Q: The target is the histidine kinase/HSP90-like ATPase domain-containing protein from a Leptospiraceae bacterium: MYQSAPMLDCSFRYRGLPDQDLITAFGSILRIQLEKKGTTNRVKEDAFAVLIEALQNALKHGASADAPGYQLPICHWELDDTPGPTEYDLSIVVRNDINADQARGLELLWLKYLSMDMSERNHYYRELRRSTQISSDGNAGLGLLEIARRATGGLQFQIRKRHAHIYRYSLSVTVTITTDTV

The starting nanobody, numbered sequentially like the target, is: QVQLQESGGGLVQAGGSLRLSCAASERADDILIMGWFRQGPGKEREFAAAIGEIRGSTYYADSVKGRFTISRDNDKNTVYLQMNSLKPDDTAVYYCAAATEMALNTGGYHRGDFYWGQGTQVTVSS

Structure prediction before any mutation:
Amino acid sequence: MYQSAPMLDCSFRYRGLPDQDLITAFGSILRIQLEKKGTTNRVKEDAFAVLIEALQNALKHGASADAPGYQLPICHWELDDTPGPTEYDLSIVVRNDINADQARGLELLWLKYLSMDMSERNHYYRELRRSTQISSDGNAGLGLLEIARRATGGLQFQIRKRHAHIYRYSLSVTVTITTDTV
Amino acid sequence: QVQLQESGGGLVQAGGSLRLSCAASERADDILIMGWFRQGPGKEREFAAAIGEIRGSTYYADSVKGRFTISRDNDKNTVYLQMNSLKPDDTAVYYCAAATEMALNTGGYHRGDFYWGQGTQVTVSS
């Protein structure tokens, strides 16, 4: 019985190129799920904004990709209450194919990150979250700065090669949600 | 899965030069980054230089910048580290590293999915 579990795991998975109406519908579903958890309005708005930004980036790149070998985008989110009875993690994952020009800024960002020790990386991350400027270095900012400000549980991205000049981009975001109810 | 073979290490006098090579096999077309790390006696392994596949971007640690040059021969899946003006402080085991994905965590955690070579000793005598 779904409603009788001491932990509530809810997930949603979509494979395909969502149009704007579907993006709006996905946001509404997430908002309803968060209302059932008793979340604050700020948390709901942050979670909604992260999902919409991630999906719009996937639509933007998917709509322009008509080359052979491109795969459909994937969007997945889930609520996981493993942290505790008044604390949930919302995990959002979006995957889509990008070209080499879109990946260029991320390559340079990654190389710089590799050169840093742990202390430098922690400092860099704190400065990144406080910044109000959006980087103009290619596509390193596939909405990453705007998402990072809201990703209280962290942000990951990764790229791997699929074919010559086609790369699979994966963005994972965690929003930590605190509720009034237990 | 990715196998890396270093060569070119050895003993050299201070001020001298040495060229390291690292050849990749098995899934070599999947490699997005190749580079070099080094570990001196009693020290932690530290970044030296790396080169990206997508645009050929290079990046160097401050301690080697201007003295070391990394380059890649894509036809042979081989990366080179030209080391000039060597100092005794450059004495280390040099490890080739390769990654088949670029992954970054902004939450203060990162786990490199690097494949590593066995290392080659570079010794710089006074």

A: All structures and outcomes here are computed predictions, not assay measurements.

Q: Does L32→Y + G52→V + T106→I weaken or strengthen the binder's grip?

A: It weakens the predicted grip greatly. Beforehand, binder L32 rests against target I159, R160 and Y167, while binder T106 hydrogen-bonds to the backbone of target L155. The larger replacements may crowd the interface, and isoleucine lacks threonine's hydroxyl, but no reliable pose emerges to single out a cause.

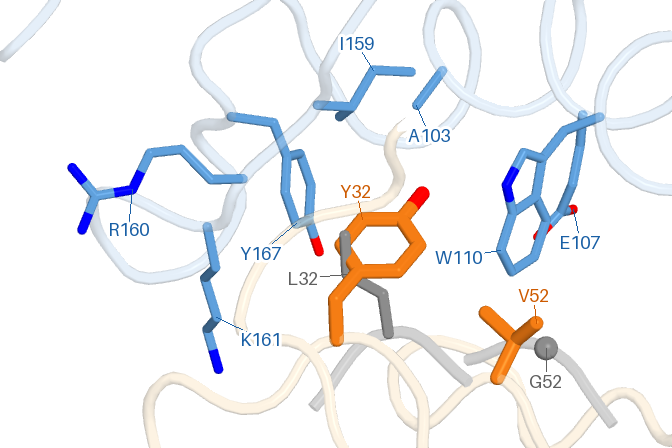
L32→Y and G52→V near target E107, I159 and Y167, with old side chains gray, new ones orange and target residues blue. Only one of the repeated predictions is pictured each time, with dashes for its possible hydrogen bonds; the text follows the consensus of the predictions, so the two can differ.

Q: Is E53→K + Y59→K + G107→I a stronger or weaker binder than the best design so far?

A: Far weaker in the prediction, with no dependable pose. In CDR2, binder E53 forms a salt bridge with target K161, and binder Y59 lies against target L111, K112 and S115. Both new lysines would face a target lysine, so repulsion is plausible.

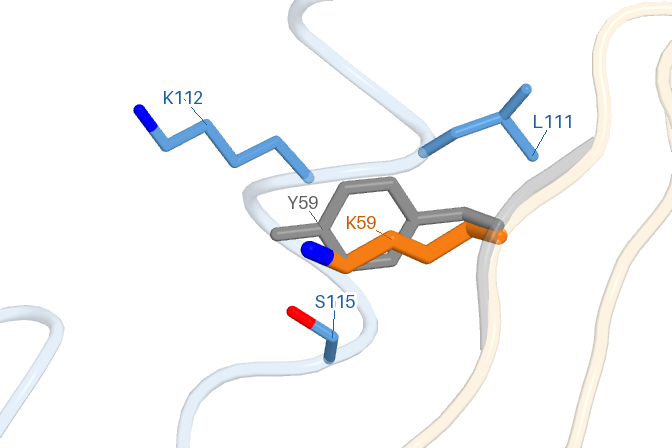
Y59→K laid onto the earlier pose, beside target L111, K112 and S115.

Q: Will I33→Q + G108→K + F114→Y let the binder engage more strongly?

A: No, it is predicted to engage much less strongly, and its placement is uncertain. Binder I33 normally sits against target W110, L111 and L114, and binder F114 also meets that last leucine. More polar side chains probably suit this hydrophobic patch poorly.

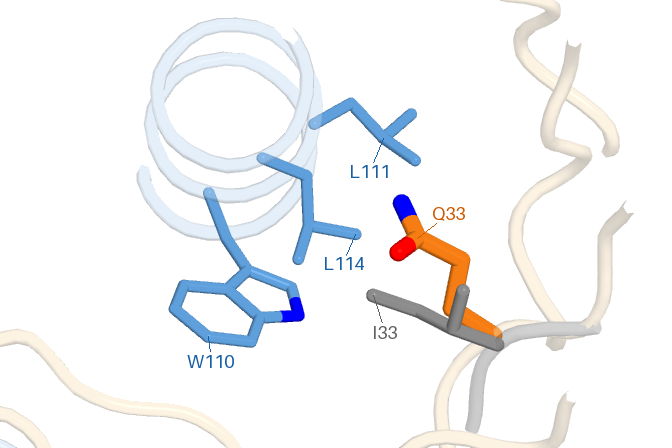
I33→Q laid onto the earlier pose, beside target W110, L111 and L114.

Q: Would switching to R55→G + A103→D improve binding?

A: Yes, a predicted improvement, and both edits carry forward. Binder R55 has a salt bridge with target D101 but also lies near the positive target R104. Glycine sheds both interactions and keeps the backbone hydrogen bond to target E107, while binder D103 meets target Q156. Relief of repulsion may help, but the pose also shifts, bringing binder D30 into a salt bridge with target R160.

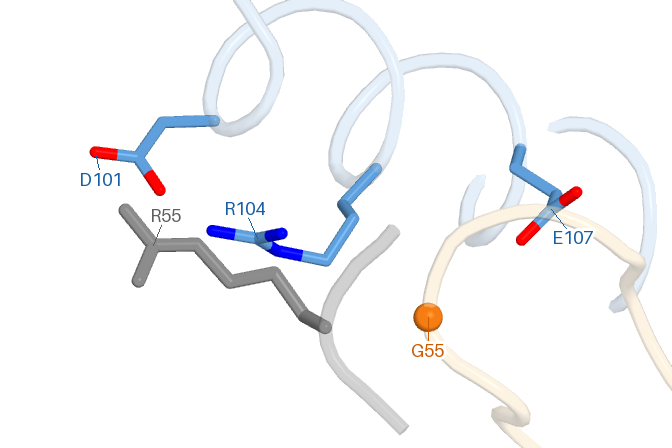
R55→G beside target D101, R104 and E107.

Q: Does G52→L + L104→P + G108→S loosen or tighten the grip?

A: It loosens the modelled grip sharply, leaving no trustworthy pose. Binder L104 in CDR3 nestles among target Y113, L144, L155 and F157, with a backbone hydrogen bond to L155. Proline has no amide hydrogen and could disrupt that pairing, though replacing either glycine may also hurt.

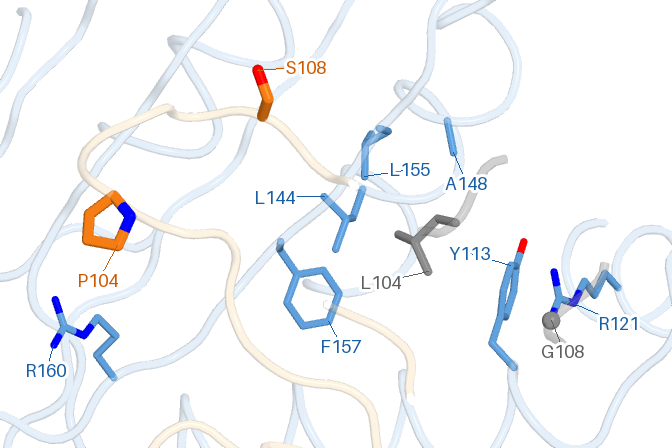
L104→P and G108→S laid onto the earlier pose, near target Y113, R121, L155 and F157.

Q: Is G56→S + E101→Y + L104→Y stronger or weaker than the best design so far?

A: Neither, it is predicted to be about on par, and is not kept. Binder Y104 retains the backbone bond to target L155 and reaches M118, R121, L145 and A148, but leaves L144 and F157. Binder Y101 meets target Q156 and Q158 as the glutamate does, and binder S56 only grazes target E107. Position 104 seems to have room for a ring.

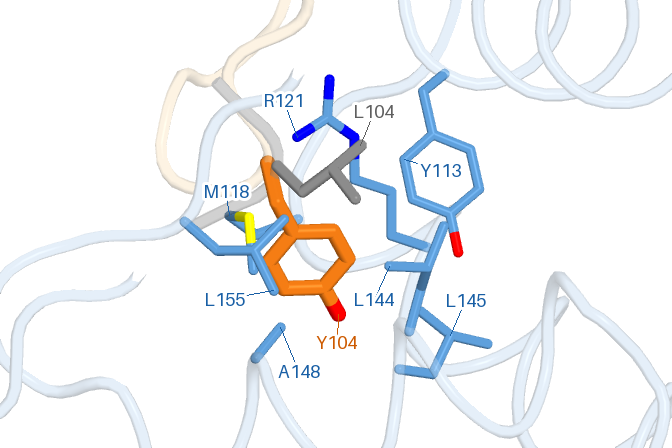
L104→Y among target Y113, M118, R121 and L155.

Q: Will G52→N + T58→I + G108→K give stronger engagement?

A: No, the prediction is far weaker, without a settled pose. All three original residues only brush the target, so their contacts explain little. Lysine at binder 108 could repel target R121. Every replacement tried for binder G52 accompanies a large loss, suggesting tight space, though it never changes alone.

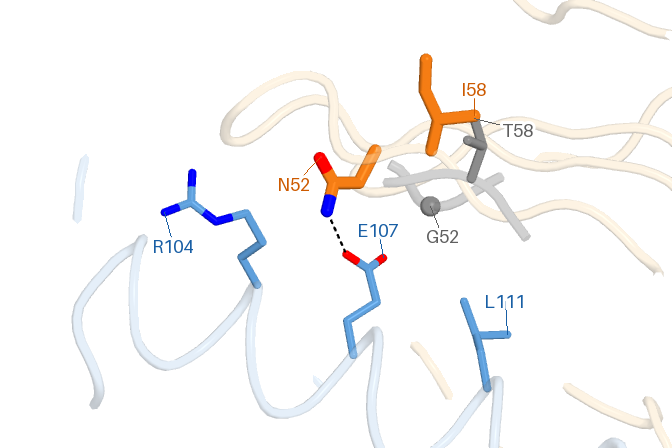
G52→N and T58→I near target R104, E107 and L111.

Q: Would I54→L + D103→P + L104→F improve on the best design so far?

A: No, a large predicted setback. Binder F104 finds hydrophobic neighbours, including target L109, Y113 and F157, but the backbone bond to L155 disappears. Binder P103 moves from target Q156 to W110, binder L54 loses target R104, and binder D29 loses its hold on target K161. Proline may distort CDR3, but its effect is not isolated.

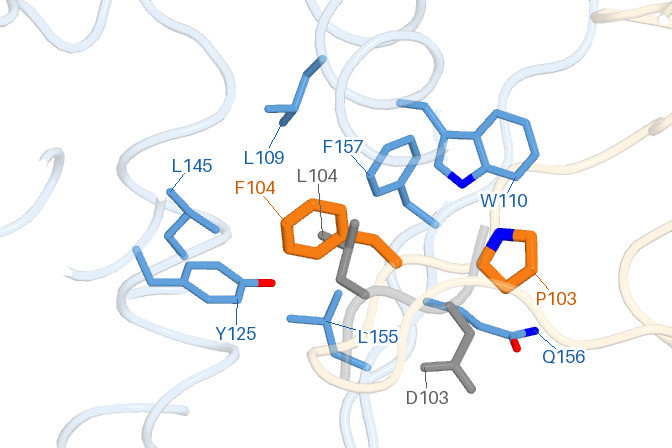
L104→F and D103→P near target W110, L155, Q156 and F157.

Q: Does M102→I + L104→F + N105→Q weaken or strengthen the grip?

A: It strengthens the predicted grip, and all three edits are kept. The pose shifts along the target's strand: binder residue 102 now pairs its backbone with target I159 instead of F157, and binder 104 with F157 instead of L155. Binder F104 lies among target W110, Y113, L155 and F157, while binder Q105 trades the asparagine's hydrogen bonds for contact with target Q156. Isoleucine favors extended backbones and may suit this pairing. Since L104→F also appears in the previous step, its value apparently depends on the accompanying edits.

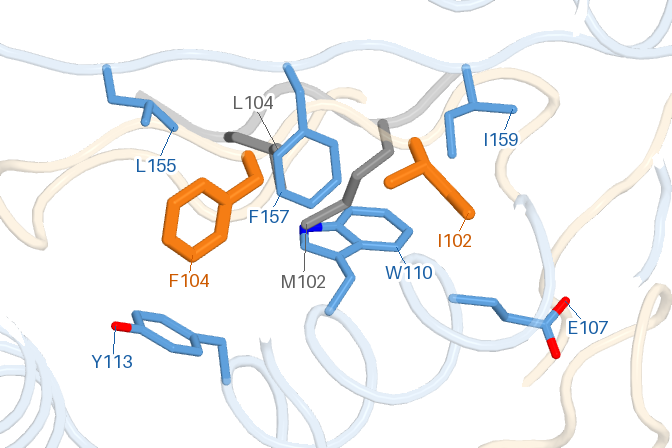
L104→F and M102→I near target W110, Y113, F157 and I159, with the old binder laid onto the new pose.

Q: Is G55→S + S57→P + Y59→L a stronger or weaker binder?

A: Weaker, by the prediction. Binder S55 adds a hydrogen bond to target E107, and binder P57 settles against E107 and L111. However, where binder Y59 spans target L108, L111, K112 and S115, leucine reaches only L111. Losing the ring's broad coverage of the helix may outweigh the gains.

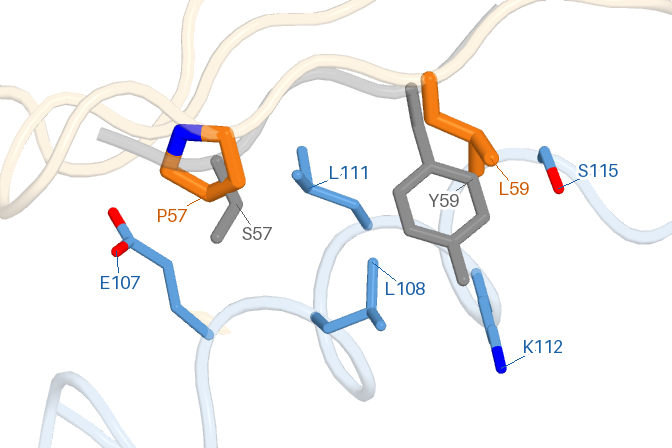
Y59→L and S57→P beside target E107, L108, L111, K112 and S115.

Q: Will L32→R + I54→G + R111→Y engage the target more strongly?

A: No, much less strongly in the model, and no credible pose results. Replacing binder R111 removes a like charge near target R121. But arginine at binder 32 would face target R160, and glycine at binder 54 gives up side-chain packing around target A103 and Y167. Either could be costly.

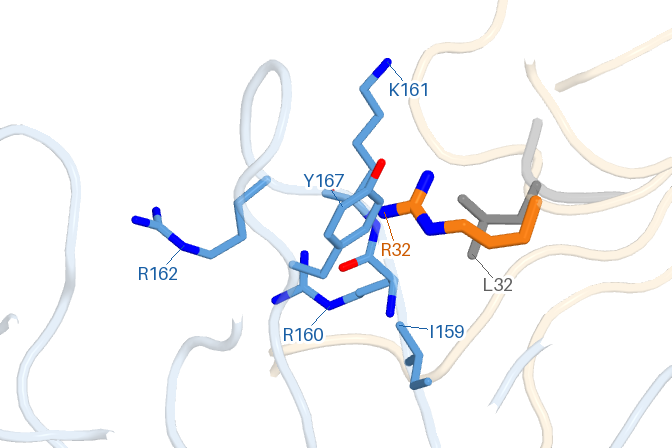
L32→R laid onto the earlier pose, near target I159, R160, K161 and Y167.

Q: Would swapping in L32→I + I54→V + D103→E improve binding?

A: No, it is a major predicted setback. Binder I32 touches only target K161, giving up I159, R160 and Y167. Binder V54 loses its backbone bond to target E107. Although binder E103 adds a hydrogen bond to target Q158, binder I102 and F104 lose target F157 and W110, respectively. Side-chain shape seems to matter even when the chemistry is similar.

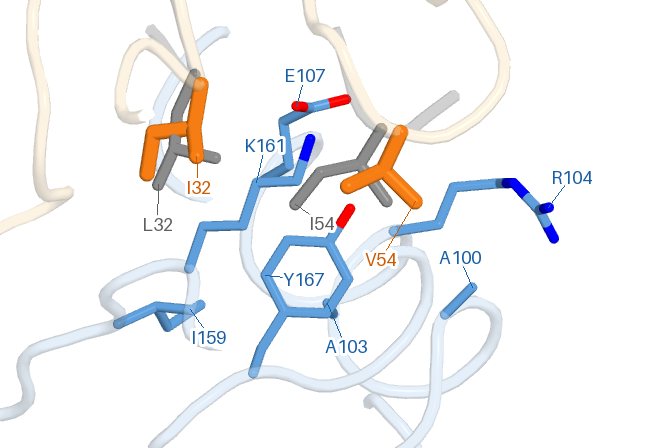
I54→V and L32→I near target A103, E107, I159, K161 and Y167.

Q: Does G55→A + T100→E + T106→E loosen or tighten the grip?

A: It tightens the computed grip, and these edits carry forward. Binder A55 adds contact with target R104 while keeping its backbone bond to E107. Binder S57 gains hydrogen bonds to target E107, and framework F37 reaches target L114. Binder E100 only skims target I159 and R160, and binder E106 stays against target Y125 but loses its bonds to L155. The new acids may suit nearby target arginines, though neither shows a salt bridge.

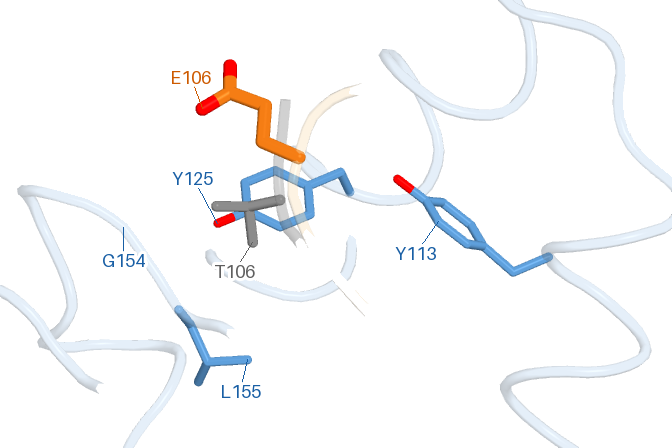
T106→E near target Y113, Y125, G154 and L155.

Q: Is A28→T + D103→V + G107→I stronger or weaker than the best design so far?

A: Far weaker, as predicted. Binder D103 hydrogen-bonds to target Q156 and, through its backbone, to W110; valine does neither here. Binder I102 loses target F157 and binder F104 loses target W110, which may outweigh a new salt bridge between binder E106 and target R129. Binder T28 and I107 make little or no contact.

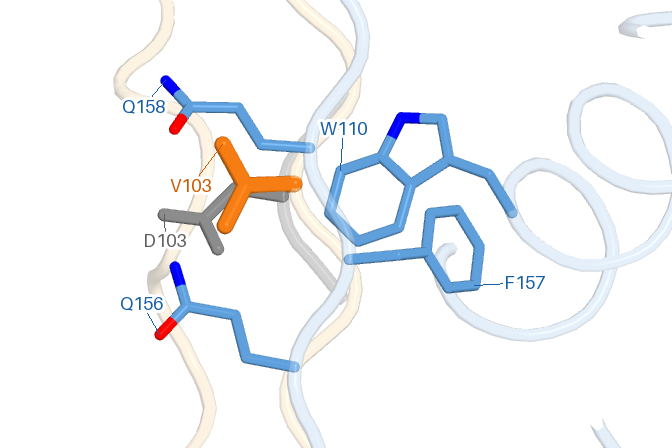
D103→V beside target W110, Q156, F157 and Q158.

Q: Will M34→V + E53→M + D103→V let the binder engage more strongly?

A: No, the modelled binding is weaker. Methionine at binder 53 gives up the salt bridge to target K161 and the hydrogen bond to Y167. Binder V103 keeps the backbone bond to target W110 but not the hydrogen bond to Q156, and binder I102 and F104 lose the same contacts as in the previous step. Binder residue 34 has no steady target contact either way. The lost polar interactions are a likely cause.

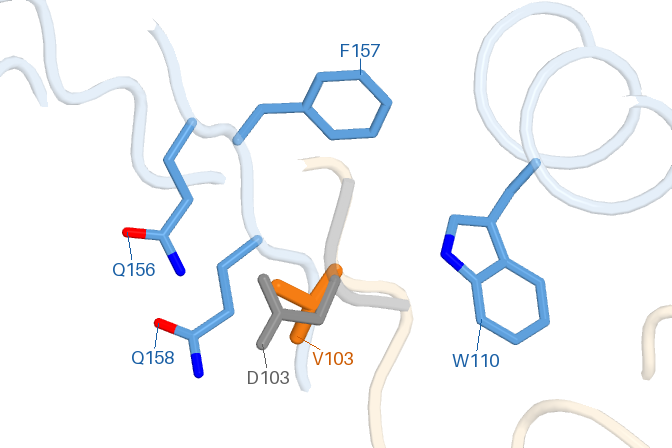
D103→V with target W110, Q156, F157 and Q158.

Q: Which design is best overall?

A: The one from the G55→A + T100→E + T106→E step, with a confidently modelled interface and far better predicted binding than the start: QVQLQESGGGLVQAGGSLRLSCAASERADDILIMGWFRQGPGKEREFAAAIGEIAGSTYYADSVKGRFTISRDNDKNTVYLQMNSLKPDDTAVYYCAAAEEIDFQEGGYHRGDFYWGQGTQVTVSS

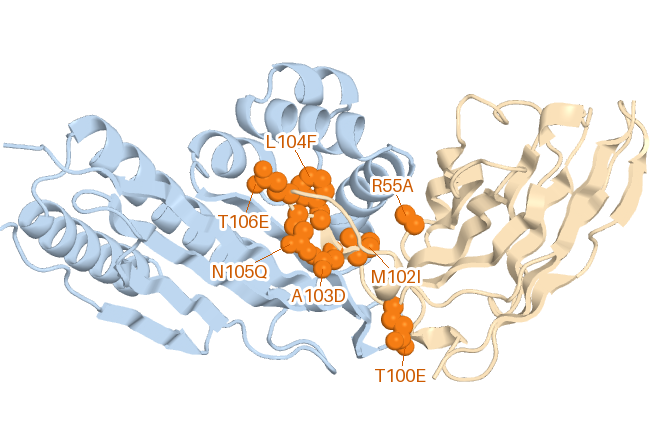
The final complex, with the target pale blue, the binder pale orange and side chains that differ from the start as orange spheres.

Q: What does this target want from a binder?

A: The predictions favor a CDR3 whose backbone pairs with target F157 and I159, with hydrophobic binder I102 and aromatic F104 against target W110. Between them, binder D103 supplies a short polar side chain for target Q156.

In CDR2, they favor acidic E53 facing target K161, hydrophobic I54 against Y167, a small residue at 55 with its backbone bonded to E107, and aromatic Y59 across L111 to S115. Binder L32 suits target I159 and Y167, while binder I33, F37, F47 and F114 cover the hydrophobic patch of target W110, L111 and L114.

They disfavor positive charges facing the target's lysines and arginines, polar groups on that patch, proline at binder 103 or 104, and replacing binder G52, G107 or G108. Because edits always come in combination, each single-position preference remains an inference.